# Mutating a Minibinder Against a Meloidogyne BTB Domain-Containing Protein

The surface covered by the binder is a helical face of a BTB domain-containing protein from Meloidogyne, where hydrophobic side chains lie among polar and charged ones. A 93-residue minibinder lays its first two helices across this face. Nothing here rests on measurement: every structure and every effect on binding is computed.

Target sequence: MLEGGILTDLDIKVDKKVIKAHRFILAKNSKVFYSMFQKDNLTELVMENNMTGETNINEIIIPNFTSKCVQAMLEFFYTGDINQIILENNVDELFVIAHKYQVAQLIYKCEVFMSTLIIGNICKKCQNMHVNS

Starting binder sequence: MDKEEEKEIEEFGEALEKELSKLIKRLSKLSDVLGKESFLESVLKVSANLLSKPVLHMAYEKPEVAEKLLKKAEKIVEKLFKKFAKEEEKEEK

Modelled complex:
Amino acid sequence: MLEGGILTDLDIKVDKKVIKAHRFILAKNSKVFYSMFQKDNLTELVMENNMTGETNINEIIIPNFTSKCVQAMLEFFYTGDINQIILENNVDELFVIAHKYQVAQLIYKCEVFMSTLIIGNICKKCQNMHVNS
Amino acid sequence: MDKEEEKEIEEFGEALEKELSKLIKRLSKLSDVLGKESFLESVLKVSANLLSKPVLHMAYEKPEVAEKLLKKAEKIVEKLFKKFAKEEEKEEK
Repeated sequence: MLEGGILTDLDIKVDKKVIKAHRFILAKNSKVFYSMFQKDNLTELVMENNMTGETNINEIIIPNFTSKCVQAMLEFFYTGDINQIILENNVDELFVIAHKYQVAQLIYKCEVFMSTLIIGNICKKCQNMHVNS
Repeated sequence: MDKEEEKEIEEFGEALEKELSKLIKRLSKLSDVLGKESFLESVLKVSANLLSKPVLHMAYEKPEVAEKLLKKAEKIVEKLFKKFAKEEEKEEK
């Protein structure tokens, strides 16, 4: 699967690392990646004008995100879930990458977690209001 | 009569404004990825999710308090939305 690299057809370059993945899995989970793989000659991730000139895209570059964040988004694509510790420690970056690639379910998980933290802080301040009763 | 409840609503408003301001500031440098409208809309959705469950519980028991909480939260979200919209406009000028 993702970790085993079985029958992968895509190299993702991020933060000086290469992560092998499957184009179908990315396209299934993101309209941005879906559109990217359908427009070979104008794929936005060939933005540095790859020197090969080939229309086949087997490599993409994800700039401005940590490899940890990209790996977490990919794990979400493959499993439908995200490690809670990774979510809690990286929610701001995950929120942005999920928005950039239009990963609606990951956006939602980030929003729920942020809401839970904010409510927790507010409830400690406002316990006399019986907000939970 | 309900001075204690009014005080708690004000404290809720102050805490909510502080927490949402922190969130918006942490994420504001990333707004150029999302577009300003989409970013602020997501913040509004987070705010609505925050309030839906406790407000519904309170509205069953104390509908006037629940209404005041909701109106207070709506004013705070509107205030923050306008504040960050003005700051973006000011920088571009």

Each round mutates the parent sequence, meaning the best binder design so far, and compares the variant with it.

## Round 1: E8D/L50K

The predicted consequence of E8D/L50K for complex formation is a loss. In the parent, binder Glu8 touches target Met129, and binder Leu50 meets target Ser115. The variant cannot be placed reliably, so its contacts are unknown and neither mutation can be singled out.

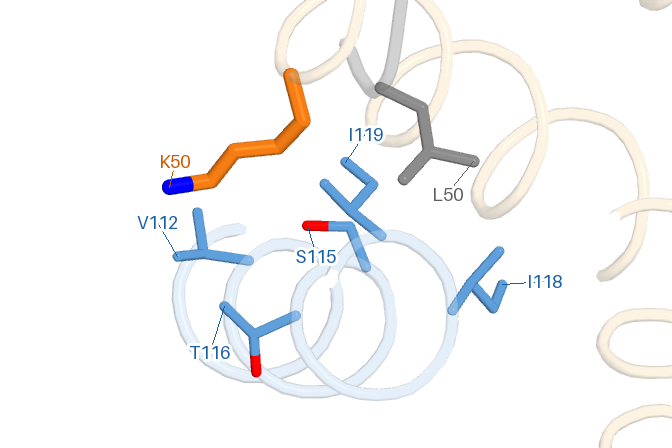
L50K beside target Ser115, Ile118 and Ile119, with the old side chain gray, the new one orange and target residues blue. Throughout, dashed lines are the polar contacts of just the one model drawn; the text counts only contacts that most of the models share.

## Round 2: E4Q/L34R

E4Q/L34R does essentially nothing to modelled binding, and the parent sequence stands. Binder position 4 makes no lasting contact with either side chain. Arg34 gives up the leucine's contact with target His99, which appears dispensable in this design.

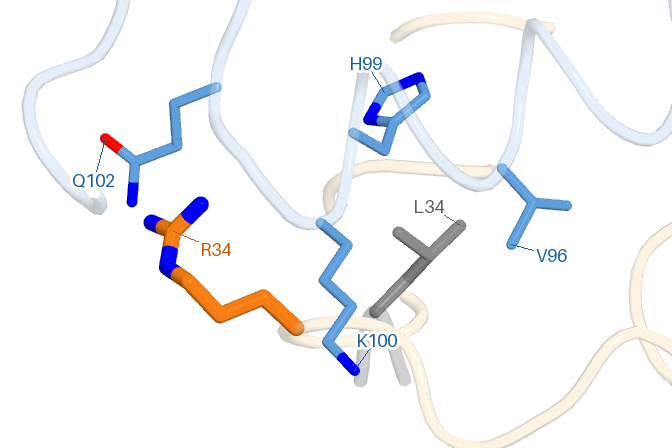
L34R near target Val96, His99 and Lys100.

## Round 3: E8Q/L50Y

E8Q/L50Y is computed to be a probable impairment. No dependable arrangement replaces the one in which Glu8 meets target Met129 and Leu50 meets target Ser115. Position 50 may accommodate a bulky ring as poorly as a charge, although both tests also alter position 8.

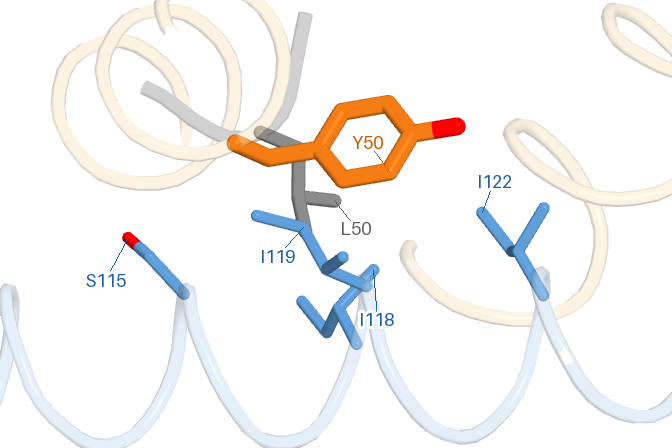
L50Y beside target Ser115, Ile118, Ile119 and Ile122.

## Round 4: K18E/V46I

The K18E/V46I variant is expected to bind far more avidly, and becomes the parent sequence. In helix 1, Glu18 forms a salt bridge with target Lys125, where lysine had no stable partner. In helix 2, Ile46 keeps valine's contact with target Glu111 and adds Met114 and Ser115, with a backbone hydrogen bond to the latter.

The binder shifts, so that its Glu19 also pairs with Lys125, its Lys22 comes near that same positive charge, and its Glu8 leaves target Met129. Complementary charge and fuller packing plausibly both contribute.

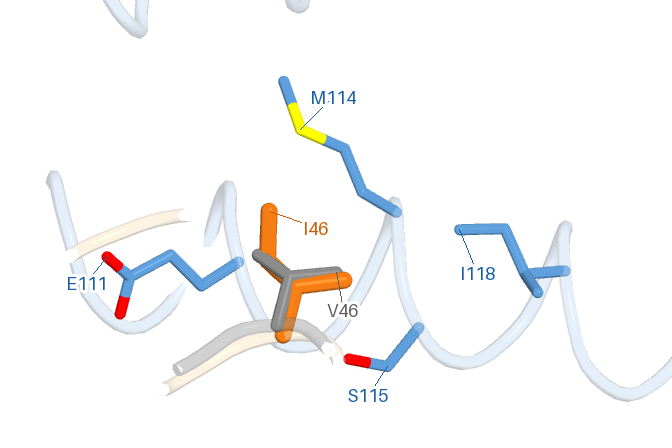
V46I among target Glu111, Met114, Ser115 and Ile118.

## Round 5: A15K/E19K

Predicted affinity for A15K/E19K falls steeply. Binder Ala15 normally lies against target Ile122 and Lys125, while binder Glu19 hydrogen-bonds to target Asn121 and pairs with Lys125. The variant has no trustworthy placement, perhaps because two added lysines repel the target's own.

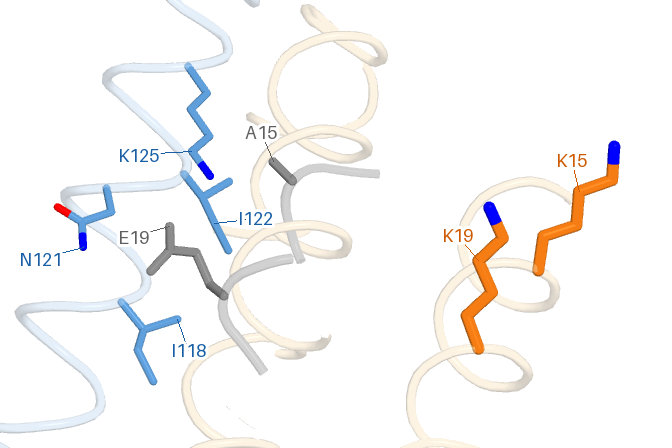
A15K/E19K laid onto the earlier pose, near target Asn121, Ile122 and Lys125.

## Round 6: L27K/I46K

For complex formation, L27K/I46K brings a large predicted loss. Leu27 had rested on target Phe95 and Met114, and Ile46 shared Met114. The modelling settles on no clear complex, and burying two charges on this nonpolar patch is probably costly.

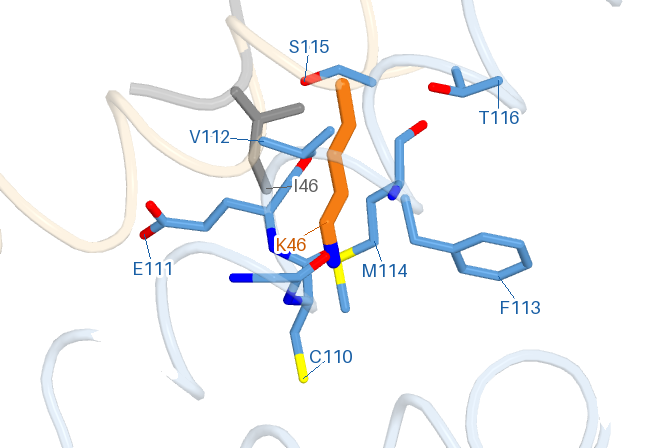
I46K superimposed on the earlier pose, near target Glu111, Met114 and Ser115.

## Round 7: E11L/S42R

Relative to the parent sequence, E11L/S42R reduces modelled binding. Leu11 retains the contact with target Met129. Arg42 gains a salt bridge to target Glu111 but sacrifices serine's hydrogen bonds to His99 and Glu111 and its packing against Phe95. A small hydroxyl may fit here better than a long cation.

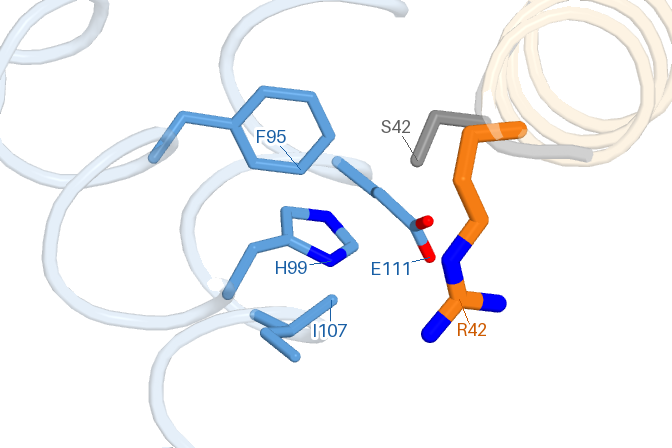
S42R among target Phe95, His99, Ile107 and Glu111.

## Round 8: A15Y/I46K

The calculation marks A15Y/I46K as a probable severe impairment. Tyr15 adds target Asn121 to alanine's contacts, while Lys46 leaves target Met114 and Ser115 for Tyr108, Val112 and a salt bridge with Glu111. The binder moves, and its Glu18 loses target Lys125. The new ion pair apparently cannot repay this disruption.

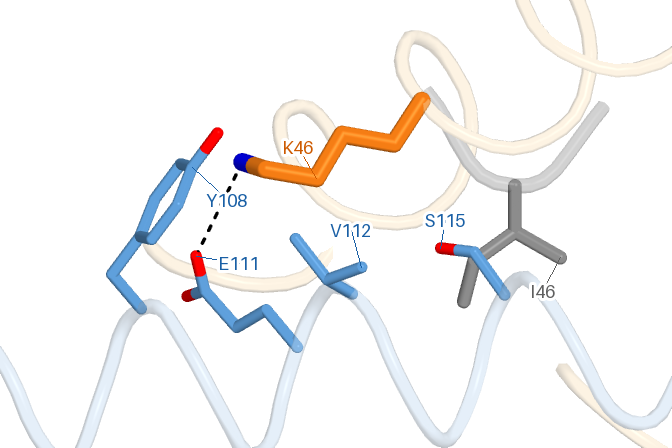
I46K near target Tyr108, Glu111 and Val112, with the old binder laid onto the new pose.

## Round 9: L27F/I46M

L27F/I46M is predicted to bind far less avidly than the parent sequence. Phe27 adds target Asp92 to leucine's contacts, but Met46 loses both packing and hydrogen bonding with target Ser115. Both replacements are hydrophobic, which suggests that shape matters at one or both sites.

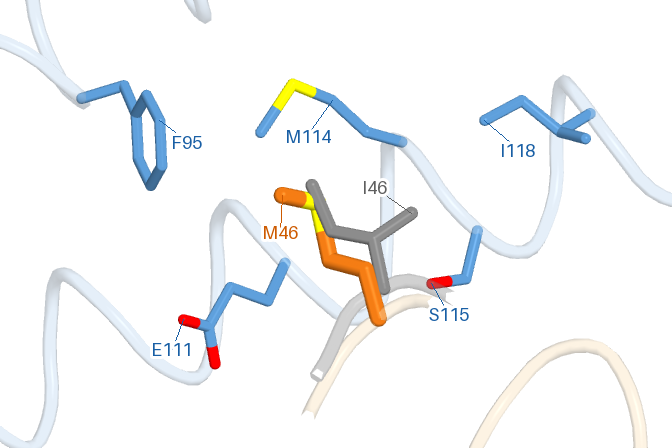
I46M beside target Glu111, Met114 and Ser115.

## Round 10: L50A

Predicted affinity for L50A stays about the same, and leucine is retained. Alanine still reaches target Ser115 and Ile118, though no longer Ile119, so leucine's full length seems unnecessary.

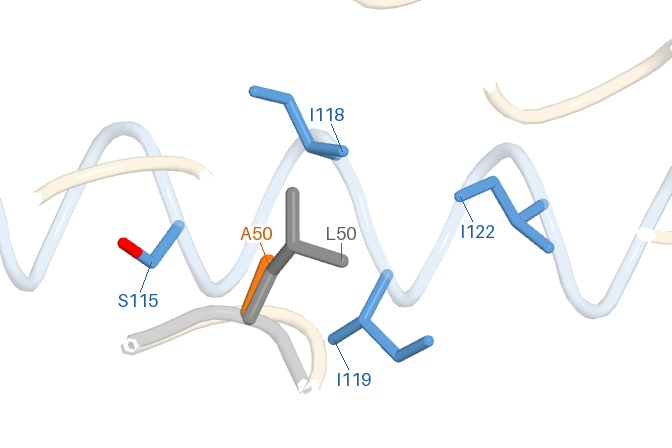
L50A facing target Ser115, Ile118 and Ile119.

## Round 11: E8L/V33I

E8L/V33I makes no appreciable difference to computed complex formation and is not kept. Binder position 8, which only grazed target His130, takes over target Met129 as binder Glu11 loses it. Ile33 merely brushes target Val96 and Lys100, against which valine sat. These small changes may cancel.

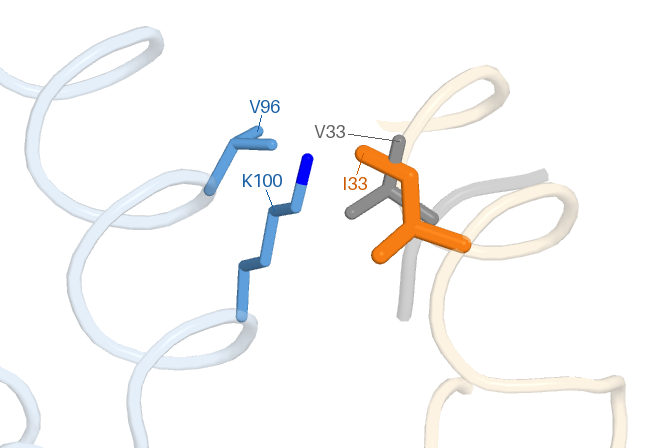
V33I beside target Val96 and Lys100.

## Round 12: L16R/S42W

L16R/S42W sharply reduces predicted binding and leaves the binder's position unresolved. Arg16 puts a charge where leucine met target Ile122, and Trp42 puts a large ring where serine hydrogen-bonded to target His99 and Glu111. Either could be responsible.

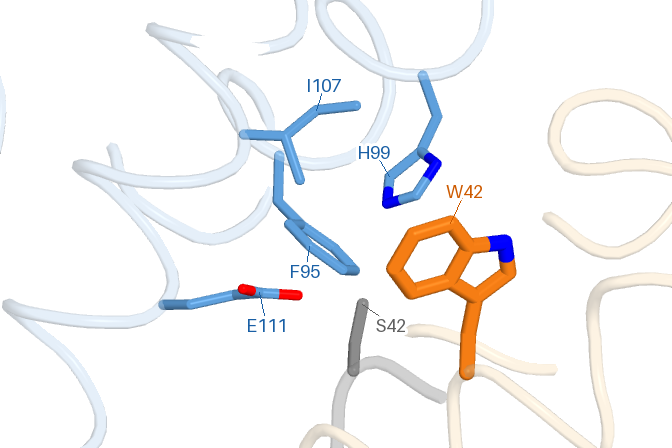
S42W among target Phe95, His99, Ile107 and Glu111.

## Round 13: K45R

K45R is, by prediction, a probable wash, so lysine stays. Arg45 preserves the packing against target Glu111 and adds a salt bridge, while binder Leu34 loses target Phe95. The ion pair may scarcely offset the cost of shedding water.

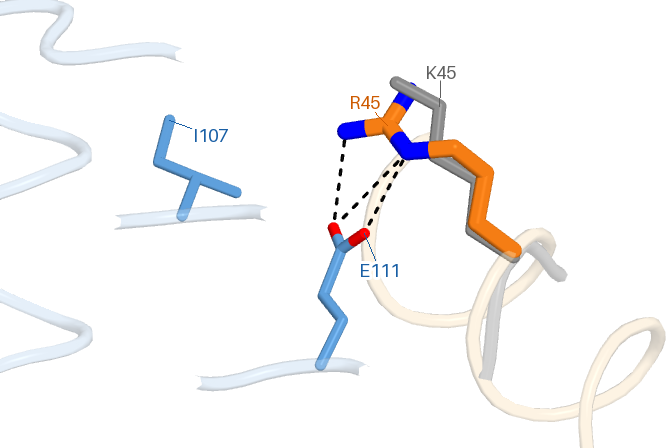
K45R near target Ile107 and Glu111.

## Round 14: L16V/L23I

The L16V/L23I variant is expected to bind far less avidly. Val16 still meets target Ile122, and Ile23 still meets target Ile118, so these contacts do not explain the drop. Binder Ile46 and Leu50 both lose packing against target Ser115, hinting that β-branched residues here disturb how the helices sit.

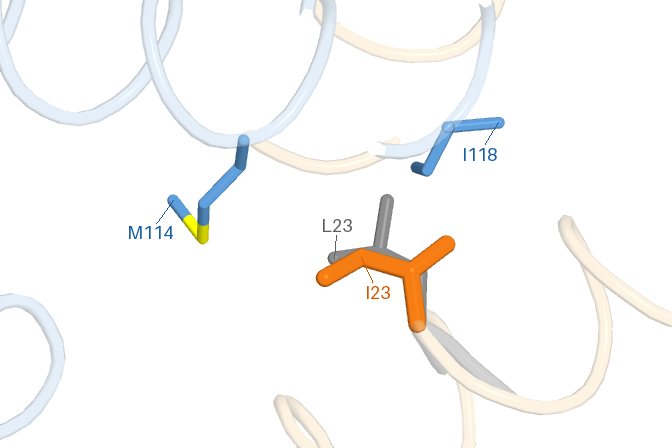
L23I beside target Met114 and Ile118.

## Round 15: F12Y/E19K

Predicted affinity for F12Y/E19K drops greatly, and no credible complex emerges. Tyr12 adds a hydroxyl to a ring that lay against target Ile122, while Lys19 reverses the charge facing target Lys125. Two large losses now include E19K, which implicates it without isolating it.

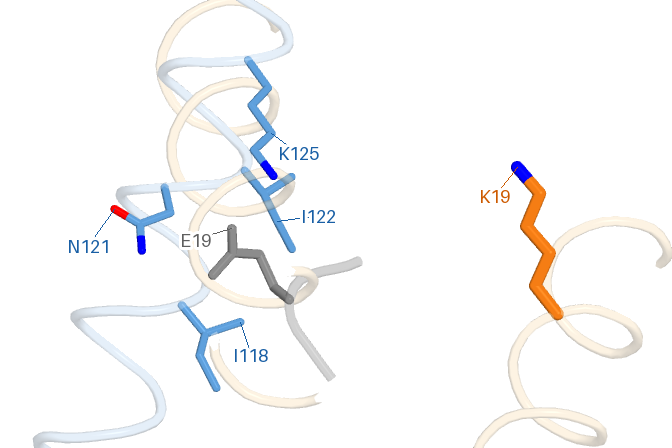
E19K laid onto the earlier pose, near target Ile118, Asn121, Ile122 and Lys125.

## Round 16: L34I

The modelled consequence of L34I for complex formation is a gain, and it enters the parent sequence. Ile34 keeps target Phe95 and His99 and adds Val96, while binder Leu27 regains target Asp92. Since arginine was tolerated here earlier, the site seems to reward a close fit without requiring one.

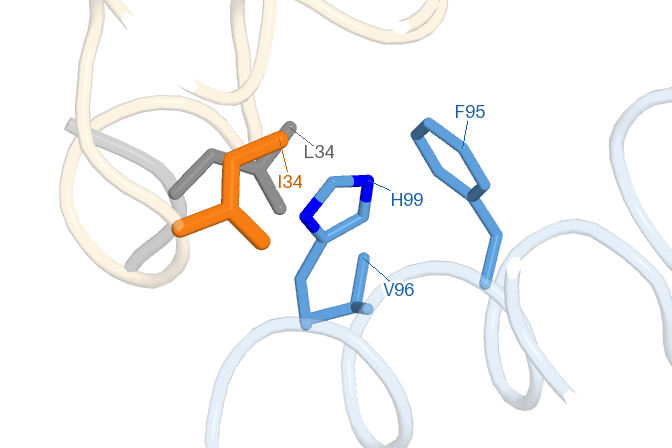
L34I against target Phe95, Val96 and His99.

## Round 17: E11M/L30A

E11M/L30A greatly improves predicted binding, and both mutations are carried forward. Met11 covers target His130 as well as Met129, and Ala30 maintains leucine's contact with target Val96. Binder Phe12 gains target Ile119, although binder Leu23 and Leu27 each lose some packing. A flexible nonpolar chain at one site and less bulk at the other may seat helix 1 better, but their contributions cannot be separated.

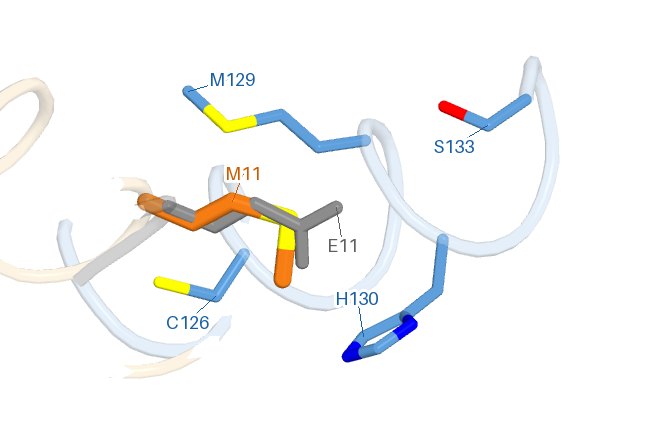
E11M near target Cys126, Met129 and His130.

## Round 18: L23A/V33L

L23A/V33L is modelled as a probable impairment. Ala23 settles against target Ile118, which leucine only skimmed, while Leu33 keeps target Val96 but loses Lys100. Binder Glu19 also slips off Ile118, and these losses may outweigh the new packing.

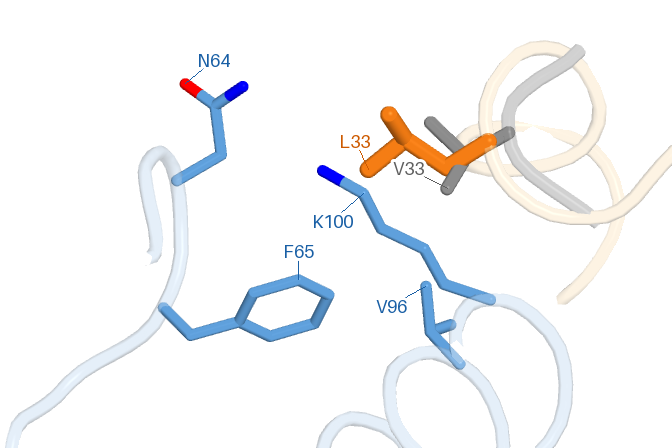
V33L near target Val96 and Lys100.

## Round 19: R26N/I34F

R26N/I34F is predicted to bind far less avidly than the parent sequence. Asn26 forfeits arginine's salt bridge with target Asp92, and Phe34 holds target Val96 and His99 but not Phe95. The missing charge, a poorly fitting ring or both could account for the decline.

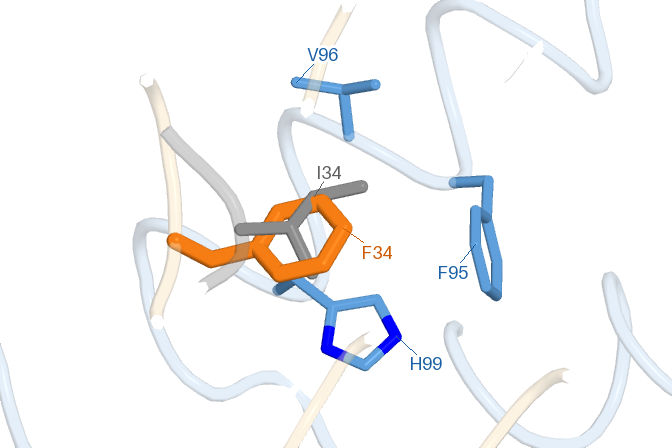
I34F beside target Phe95, Val96 and His99.

## The final design and what the target wants

The best design, from round 17, carries E11M/K18E/L30A/L34I/V46I. Its interface is modelled with confidence, and it is predicted to bind far better than the starting design.

Final binder sequence: MDKEEEKEIEMFGEALEEELSKLIKRLSKASDVIGKESFLESVLKISANLLSKPVLHMAYEKPEVAEKLLKKAEKIVEKLFKKFAKEEEKEEK

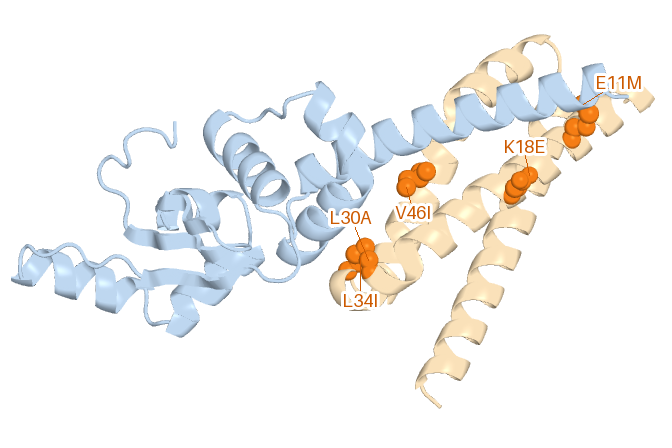
The final complex, with the target pale blue, the binder pale orange and side chains that differ from the start as orange spheres.

Along the first part of helix 1, the predictions favor nonpolar Met11, Phe12, Ala15 and Leu16 over the target surface running from Ile119 and Ile122 to Met129 and His130, with acidic Glu18 and Glu19 facing target Lys125. Further along, they favor binder Arg26 opposite target Asp92, and binder Leu27, Ala30, Val33 and Ile34 around target Phe95 and Val96. On helix 2, they favor a small hydrogen-bonding serine at position 42, beside target His99 and Glu111, and isoleucine at 46, against target Met114 and Ser115. Among the gains, only that of Ile34 is isolated; the others come from paired mutations.

Binder position 45 accepts arginine and position 50 accepts alanine. The predictions disfavor variants with lysine at 15, 19, 27, 46 or 50, arginine at 16, bulky residues at 42, or β-branching at both 16 and 23. No variant that adds a salt bridge to target Glu111 comes out ahead, so close packing and the existing hydrogen bonds appear to serve that region better than added charge.